# Minibinder mutations at an interface with carbon monoxide dehydrogenase

The target is carbon monoxide dehydrogenase from Alphaproteobacteria.

Target sequence: MEMQDRQIIAAPRLTVFEAILTPEMLKACIPGAEEVTGSPDEGFEAVVVQKVGPVKAKFKGAVTMEDVVPGSSLRLIGEGKGGAAGFAKGTAVITLADHPDGCELVYTVEAKIGGKIAQLGSRIIDGFAKKMADQFFERFKGELEGVAQS

Starting binder sequence: DPFTKESVRTILRVMRTVDSPFMKFLLRYLEEKGTFTDDEVEEILFFFEMFLLNPDPEEEPVDQ

Modelled complex:
Amino acid sequence: MEMQDRQIIAAPRLTVFEAILTPEMLKACIPGAEEVTGSPDEGFEAVVVQKVGPVKAKFKGAVTMEDVVPGSSLRLIGEGKGGAAGFAKGTAVITLADHPDGCELVYTVEAKIGGKIAQLGSRIIDGFAKKMADQFFERFKGELEGVAQS
Amino acid sequence: DPFTKESVRTILRVMRTVDSPFMKFLLRYLEEKGTFTDDEVEEILFFFEMFLLNPDPEEEPVDQ
């Protein structure tokens, strides 16, 4: 399975870079997010509410940023607290480059998982991590291109 | 595609081993419902992904 993908975003590279650092953008891009607080330097706390049938659950997690090269690249790290089932950590390395149509964004995804839930296998675990990243960056492109807001 | 019918069965089987009231209740609901739209499948998969990150979520009321 390919753990990397790319998008062309119709916005200047520096605009793209600065947007990804804001709690409002993170909230818009994380499905089900009701609250994102914090900063790039301190890290972010996200509150996500998800409903499936009769179940409505509130998940709390951390989003941290590492290896930031202004305007060029950063690492996003998503994780929550582990429990009896195990733990998971997802990482997306993002690189930005100028493009004639705006900005090229490339993301490379990794996932680490332990405990009972590792029985899912690497294919399924990698699939979850890639799915989360694809949803995030699809929303991110939509927000930056501003079609619904303009 | 990592989310084939076989992969979904694997997910459900592993999740049955998790000692979580939320997961036990959800799995019973999914078993009884039996069929799902594409949107419902996406919601289910995202729920499982969030559960992997935080396997002890706070339950919110849904009977409003």
């Amino acid at each position: 399975m390919e753990m990397q993908d790319r998008q062309i975003i119709a916005a200047p590279r520096l605009t793209v870079f600065e947007a990804i650092l804001t709690p409002e953008m993170l909230k818009a891009c994380i499905p089900g997010a009701e609250e994102v607080t914090g900063s790039p330097d301190e890290g972010f706390e996200a509150v996500v509410v998800q409903k499936v049938g009769p179940v409505k659950a509130k998940f709390k997690g951390a989003v941290t940023m590492e290896d930031v090269v202004p305007g060029s690249s950063l690492r996003l790290i998503g994780e929550g607290k582990g429990g009896a089932a195990g733990f998971a950590k997802g990482t997306a390395v993002i690189t930005l480059a100028d493009h004639p149509d705006g900005c090229e964004l490339v993301y490379t995804v990794e996932a680490k998982i332990g405990g009972k839930i590792a029985q899912l296998g690497s294919r399924i675990i990698d699939g979850f991590a890639k799915k989360m990243a694809d949803q995030f960056f699809e929303r991110f492109k939509g927000e930056l291109e501003g079609v619904a807001q303009s | 595609d990592p989310f084939t019918k076989e992969s979904v069965r694997t997910i459900l089987r592993v999740m049955r081993t998790v000692d979580s009231p939320f997961m036990k209740f959800l799995l019973r609901y999914l078993e009884e419902k039996g069929t799902f739209t594409d949107d419902e499948v996406e919601e289910i998969l995202f729920f499982f992904e969030m559960f992997l990150l935080n396997p002890d979520p706070e339950e919110e009321p849904v009977d409003q």

Every structure and every effect on binding described here is predicted by computation rather than measured.

## Helices 2 and 3 and the tail

The starting binder is the first reference. Mutation F22L sits in its helix 2, where the phenylalanine only grazes target V55. The mutant is strongly favored by the calculation and becomes the reference. L22 rests against V55, and binder L52 gains a backbone hydrogen bond with target A88. Leucine probably fits beside the valine more easily than a broad, rigid ring does.

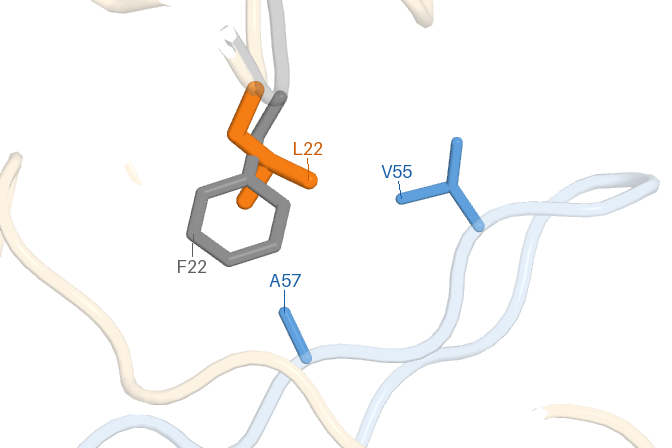
F22L near target V55 and A57, with the old side chain in gray, the new one in orange and target residues in blue. Throughout, dashed lines are the polar contacts of just the one model drawn; the text goes by what most predictions agree on, which may be fewer bonds.

L45V shortens a helix 3 side chain that lies against target F128. It comes out behind in the prediction, so L45 stays. The valine meets target K131 instead, and binder E49 loses its hydrogen bond to the backbone of target M132. Valine may be too short to cover the aromatic ring.

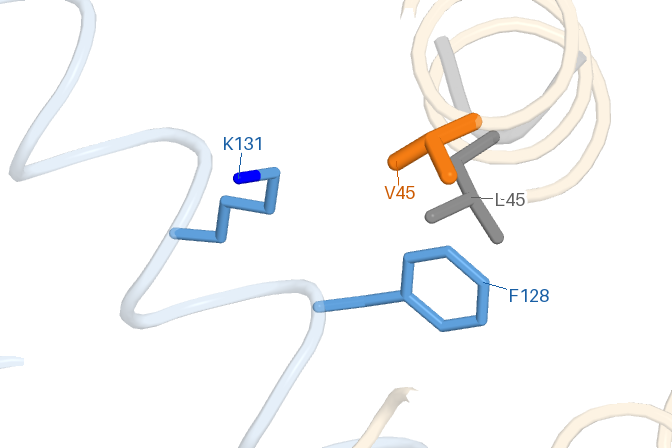
L45V with target F128 and K131.

E58Y falls in the binder's C-terminal tail, where the glutamate pairs its backbone with target K58 and forms a salt bridge with target K60. The calculation disfavors the mutant. Tyrosine keeps the backbone bond and leans on K58, but the salt bridge disappears, as does the bond from binder L52 to target A88. An acid seems better suited to this lysine-rich strand.

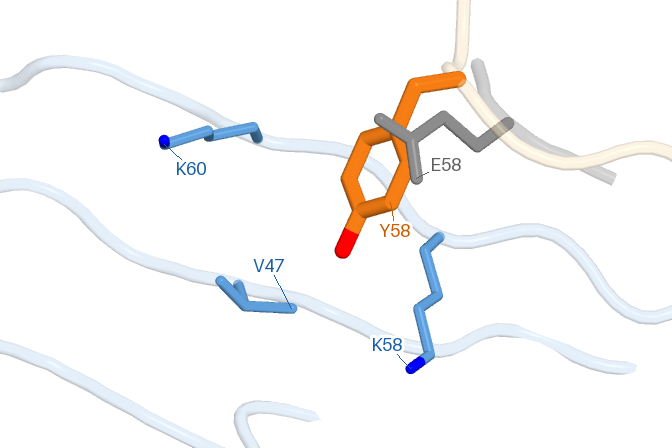
E58Y with target V47, K58 and K60.

## Helix 1 and the middle of helix 3

S7F replaces a small helix 1 residue that touches target I124. This mutant comes out far behind the reference. The ring reaches both R123 and I124 on the target, so lost contact does not explain the result. A bulky nonpolar group may be a poor neighbor for the charged arginine.

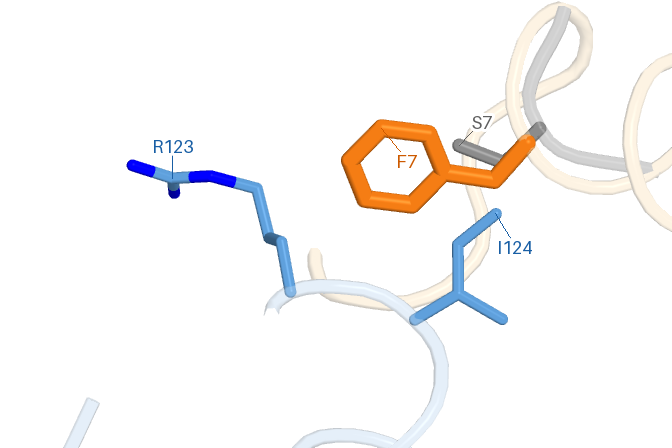
S7F beside target R123 and I124.

L45M puts a flexible, unbranched chain in place of the leucine on target F128. It is disfavored by the calculation. Methionine still touches F128, but the hydrogen bond from binder E49 to target M132 is lost, as it is with valine. Leucine's shape appears to matter beyond its hydrophobicity.

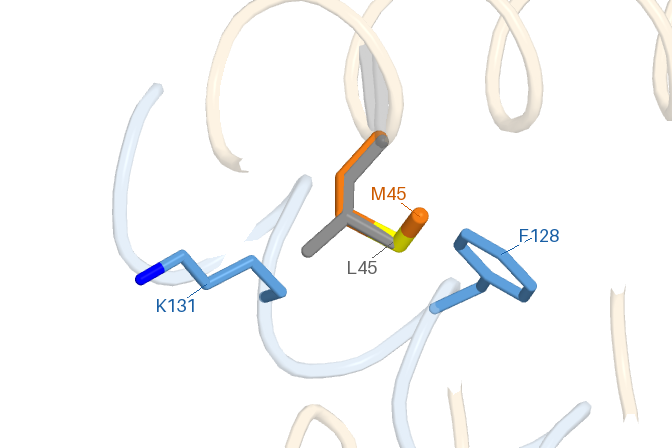
L45M with target F128 and K131.

F47R changes a helix 3 ring that spans target Q50, V52, V55, A57 and F59. The prediction puts the mutant far behind. No reliable placement of the binder emerges, so the arginine's contacts cannot be described. Burying a charge in this largely nonpolar patch, while removing the ring that fills it, is the likely cost.

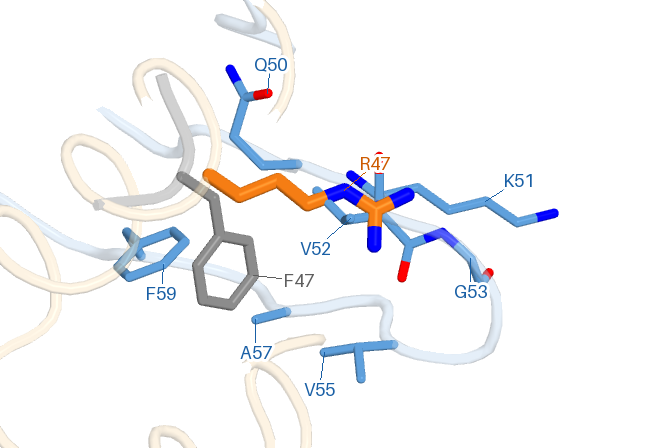
F47R laid onto the reference pose, with target Q50, V52, V55, A57 and F59 among the residues drawn.

S7D puts an acid in place of the serine next to target I124. The mutant comes out ahead and is the new reference, carrying F22L + S7D. Aspartate keeps the I124 contact and adds a salt bridge with target R123. Given the result with phenylalanine, a short side chain that complements the arginine's charge is probably what suits this site.

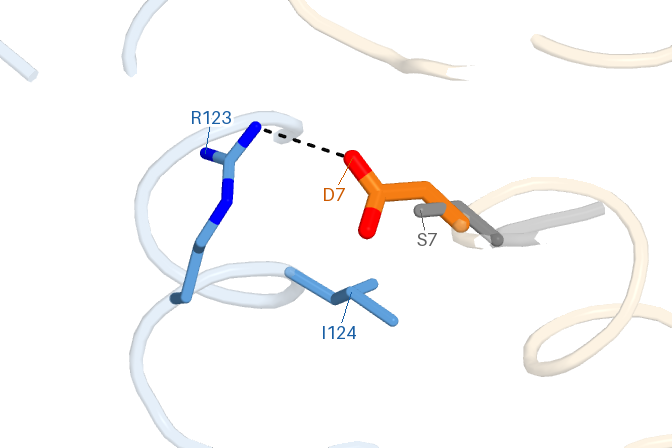
S7D beside target R123 and I124.

## The tail and the helices facing the target's strands

D63E lengthens an acid near the binder's end that has no lasting contact with the target. The prediction is essentially unchanged, and D63 stays. Glutamate finds no regular partner either, which likely explains the tie, although binder V62 picks up target V55.

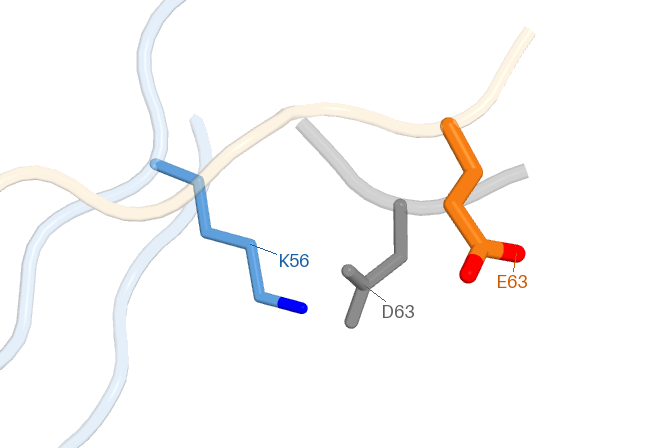
D63E with target K56.

M50W enlarges a helix 3 residue set among target V48, F59 and M132. The calculation disfavors it. Tryptophan keeps those partners and adds target I30 and Q50, while binder F46 loses its contacts with target Q50 and M132. The large ring may gain its extra surface by displacing a neighbor.

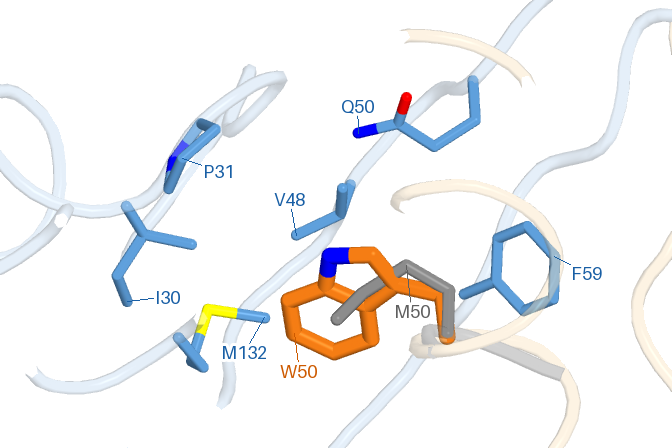
M50W among target I30, P31, V48, Q50, F59 and M132.

L26W alters the helix 2 leucine that covers target V52 and V55. This mutant is heavily disfavored. Tryptophan holds only V52, binder L22 loses target V55, and binder F47 loses target V55 and A57. The added bulk seems to pry apart a closely fitted hydrophobic cluster.

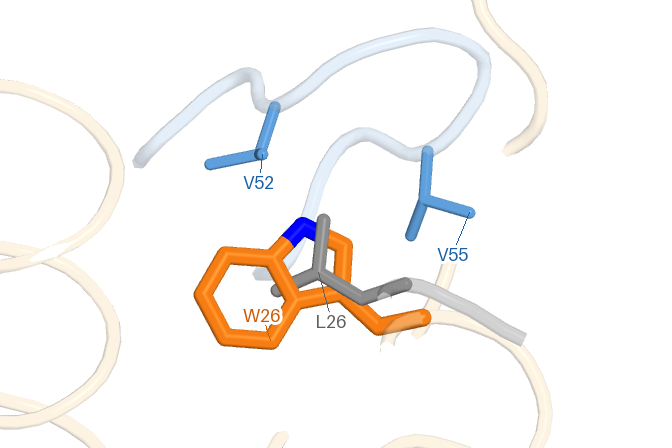
L26W with target V52 and V55.

E49I + E60L replaces two binder acids. In helix 3, E49 touches target F128 and M132 and hydrogen bonds to the M132 backbone. In the tail, E60 forms salt bridges with target K56 and K58 and a backbone bond with K56. The pair comes out ahead in the prediction, and both mutations join the reference.

I49 now sits against target I117, L120 and F128, while L60 contacts target V49 and K56 and retains the backbone bond. Removing a charge from nonpolar surroundings may help at position 49, and new packing may help at 60, but neither mutation is tested alone.

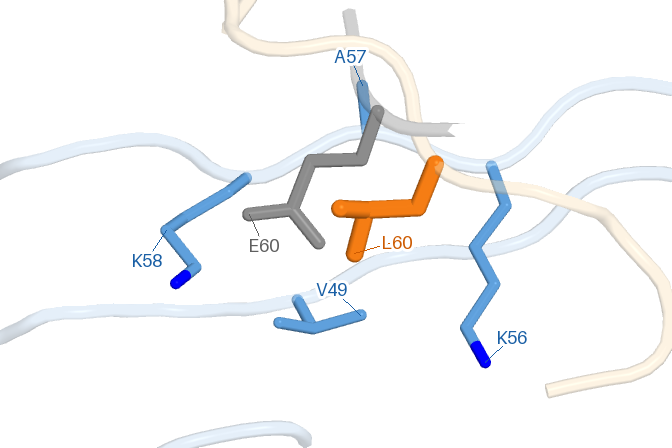
E60L with target V49, K56, A57 and K58.

E59Q neutralizes a tail residue that only brushes target K56 and A57. The calculation has no real preference, so E59 is kept. Glutamine is just as loosely engaged, suggesting that charge matters little here.

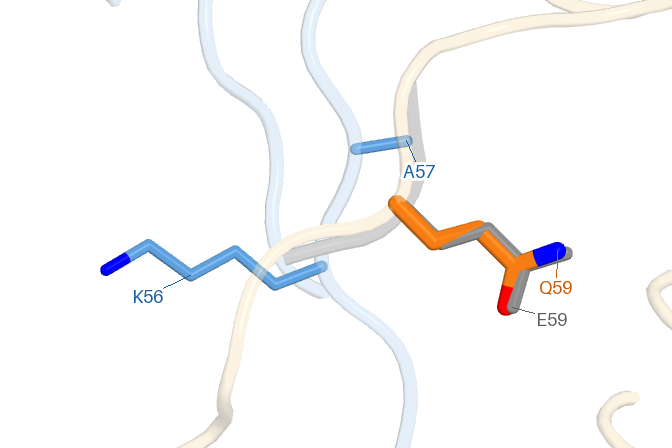
E59Q near target K56 and A57.

T4Q + L60D changes both ends of the binder. T4 scarcely reaches target R123, whereas L60 lies on target V49 and K56 and bonds to the K56 backbone. Together the mutations come out behind. Q4 remains marginal, D60 has no stable target contact, and binder F3 loses target I124, F128 and K131. Release of the tail is a plausible cause, though T4Q may contribute.

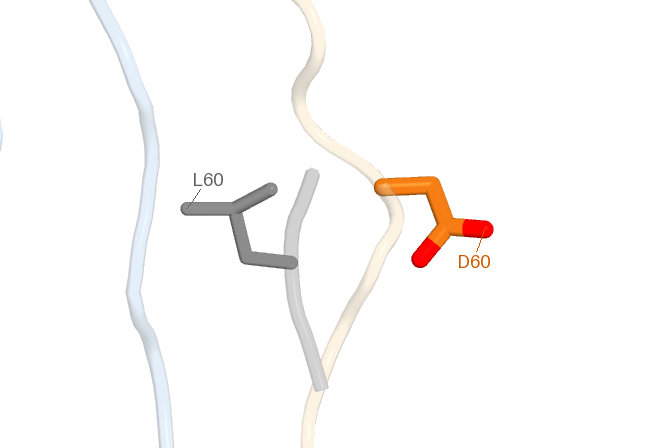
L60D with the old binder laid onto the new pose and no target residue near enough to draw.

## Helix 3 and its neighbors

L45W replaces a leucine that, in the current reference, touches target L120, I124 and F128. The mutant is disfavored by the calculation. Tryptophan lies against target K131 and Q135 instead, and binder T17 loses its hydrogen bond to target K116. With valine and methionine also behind, leucine looks like the closest fit of the shapes tried.

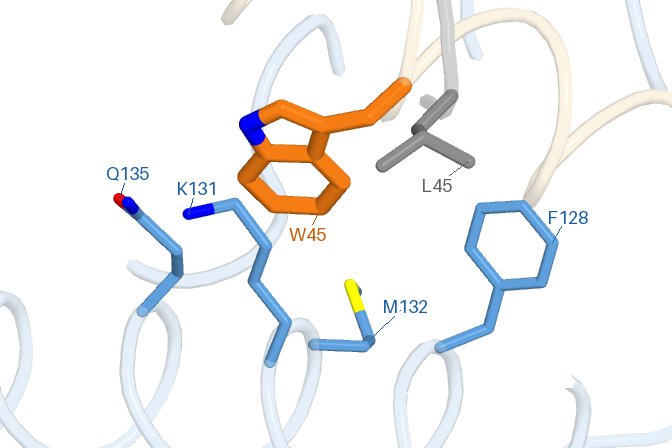
L45W with target F128, K131, M132 and Q135, the old binder laid onto the new pose.

I11V + L53H combines mutations in helices 1 and 3. I11 contacts target L120 and I124, and L53 nestles among target G80, K81, F87, A88 and I117. The prediction places this mutant behind the reference. V11 hardly reaches L120. H53 keeps A88 and I117 and hydrogen bonds to the backbone of target G82 and A88, but loses the other partners. Reduced nonpolar packing at either site could be responsible.

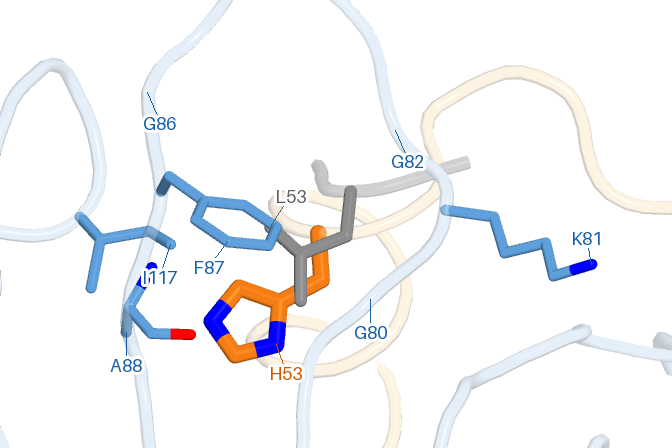
L53H among target G80, K81, G82, G86, F87, A88 and I117.

L52M swaps a helix 3 leucine that meets target A85, K116 and I117. It comes out about level, and L52 remains. Methionine reaches the same residues, so this site apparently accepts either hydrophobic shape.

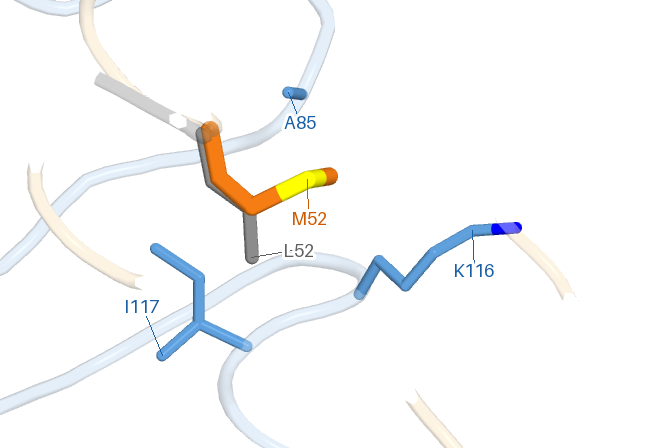
L52M with target A85, K116 and I117.

E42F replaces a helix 3 glutamate that lies along target F128, K131 and M132 and hydrogen bonds to target Q135. The calculation favors the mutant, which becomes the reference. The ring rests against all of these residues, although binder F3 loses target I124, F128 and K131. Covering this partly nonpolar surface probably outweighs the lost hydrogen bond and F3 contacts.

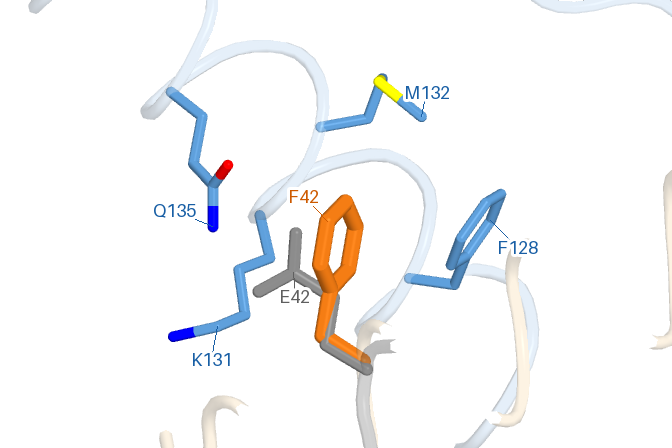
E42F with target F128, K131, M132 and Q135.

F25R + F51Y changes a helix 2 ring on target P54 and V55 and a helix 3 ring on target F59. The prediction is about even, and neither mutation is carried forward. R25 keeps only V55, while Y51 still touches F59. Both sites may be exposed enough to accept polar groups, though opposing effects could also cancel.

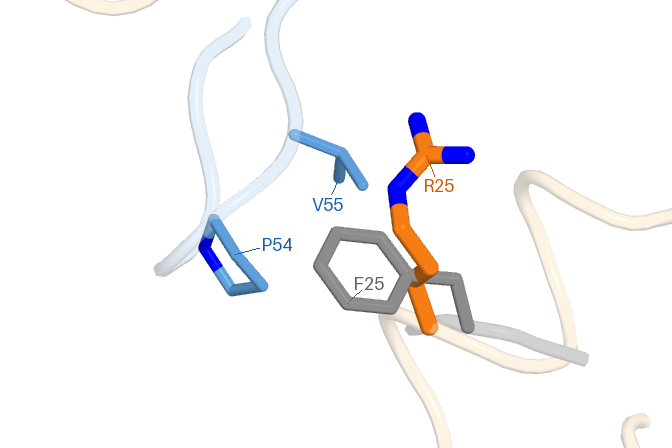
F25R with target P54 and V55.

## The whole interface

The best design overall carries S7D + F22L + E42F + E49I + E60L. It comes out far ahead of the starting binder in the prediction, and its interface is modelled with confidence.

Final binder sequence: DPFTKEDVRTILRVMRTVDSPLMKFLLRYLEEKGTFTDDEVFEILFFFIMFLLNPDPEELPVDQ

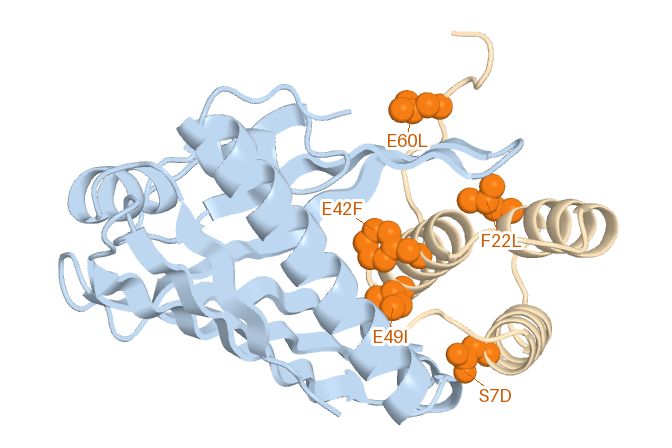
The final complex, with the target in pale blue, the binder in pale orange and side chains that differ from the start as orange spheres.

The predictions favor closely fitted hydrophobic side chains on two target surfaces. The helical face from I117 to M132 takes binder I11, F42, L45 and I49, with phenylalanine preferred over glutamate at 42 and leucine over every alternative tried at 45. The surface around target V52, V55 and F59 takes leucines at binder positions 22 and 26, phenylalanine at 47 and methionine at 50. Binder L53 fills the spot beside target F87 and A88.

At the edges, the calculation prefers acids facing basic residues, with binder D7 at target R123 and binder E58 by target K58 and K60. It also favors a tail whose backbone pairs with the target strand through E58 and L60. The support for I11, I49, L53 and L60 comes only from paired mutations, and binder positions 52, 59 and 63 tolerate the conservative changes tried.

The predictions argue most strongly against arginine at binder position 47, phenylalanine at 7 and tryptophan at 26, and they also disfavor tryptophan at 45 or 50. A larger side chain can touch more of this target and still come out behind, so the favored choice is one that matches the size and polarity of its site.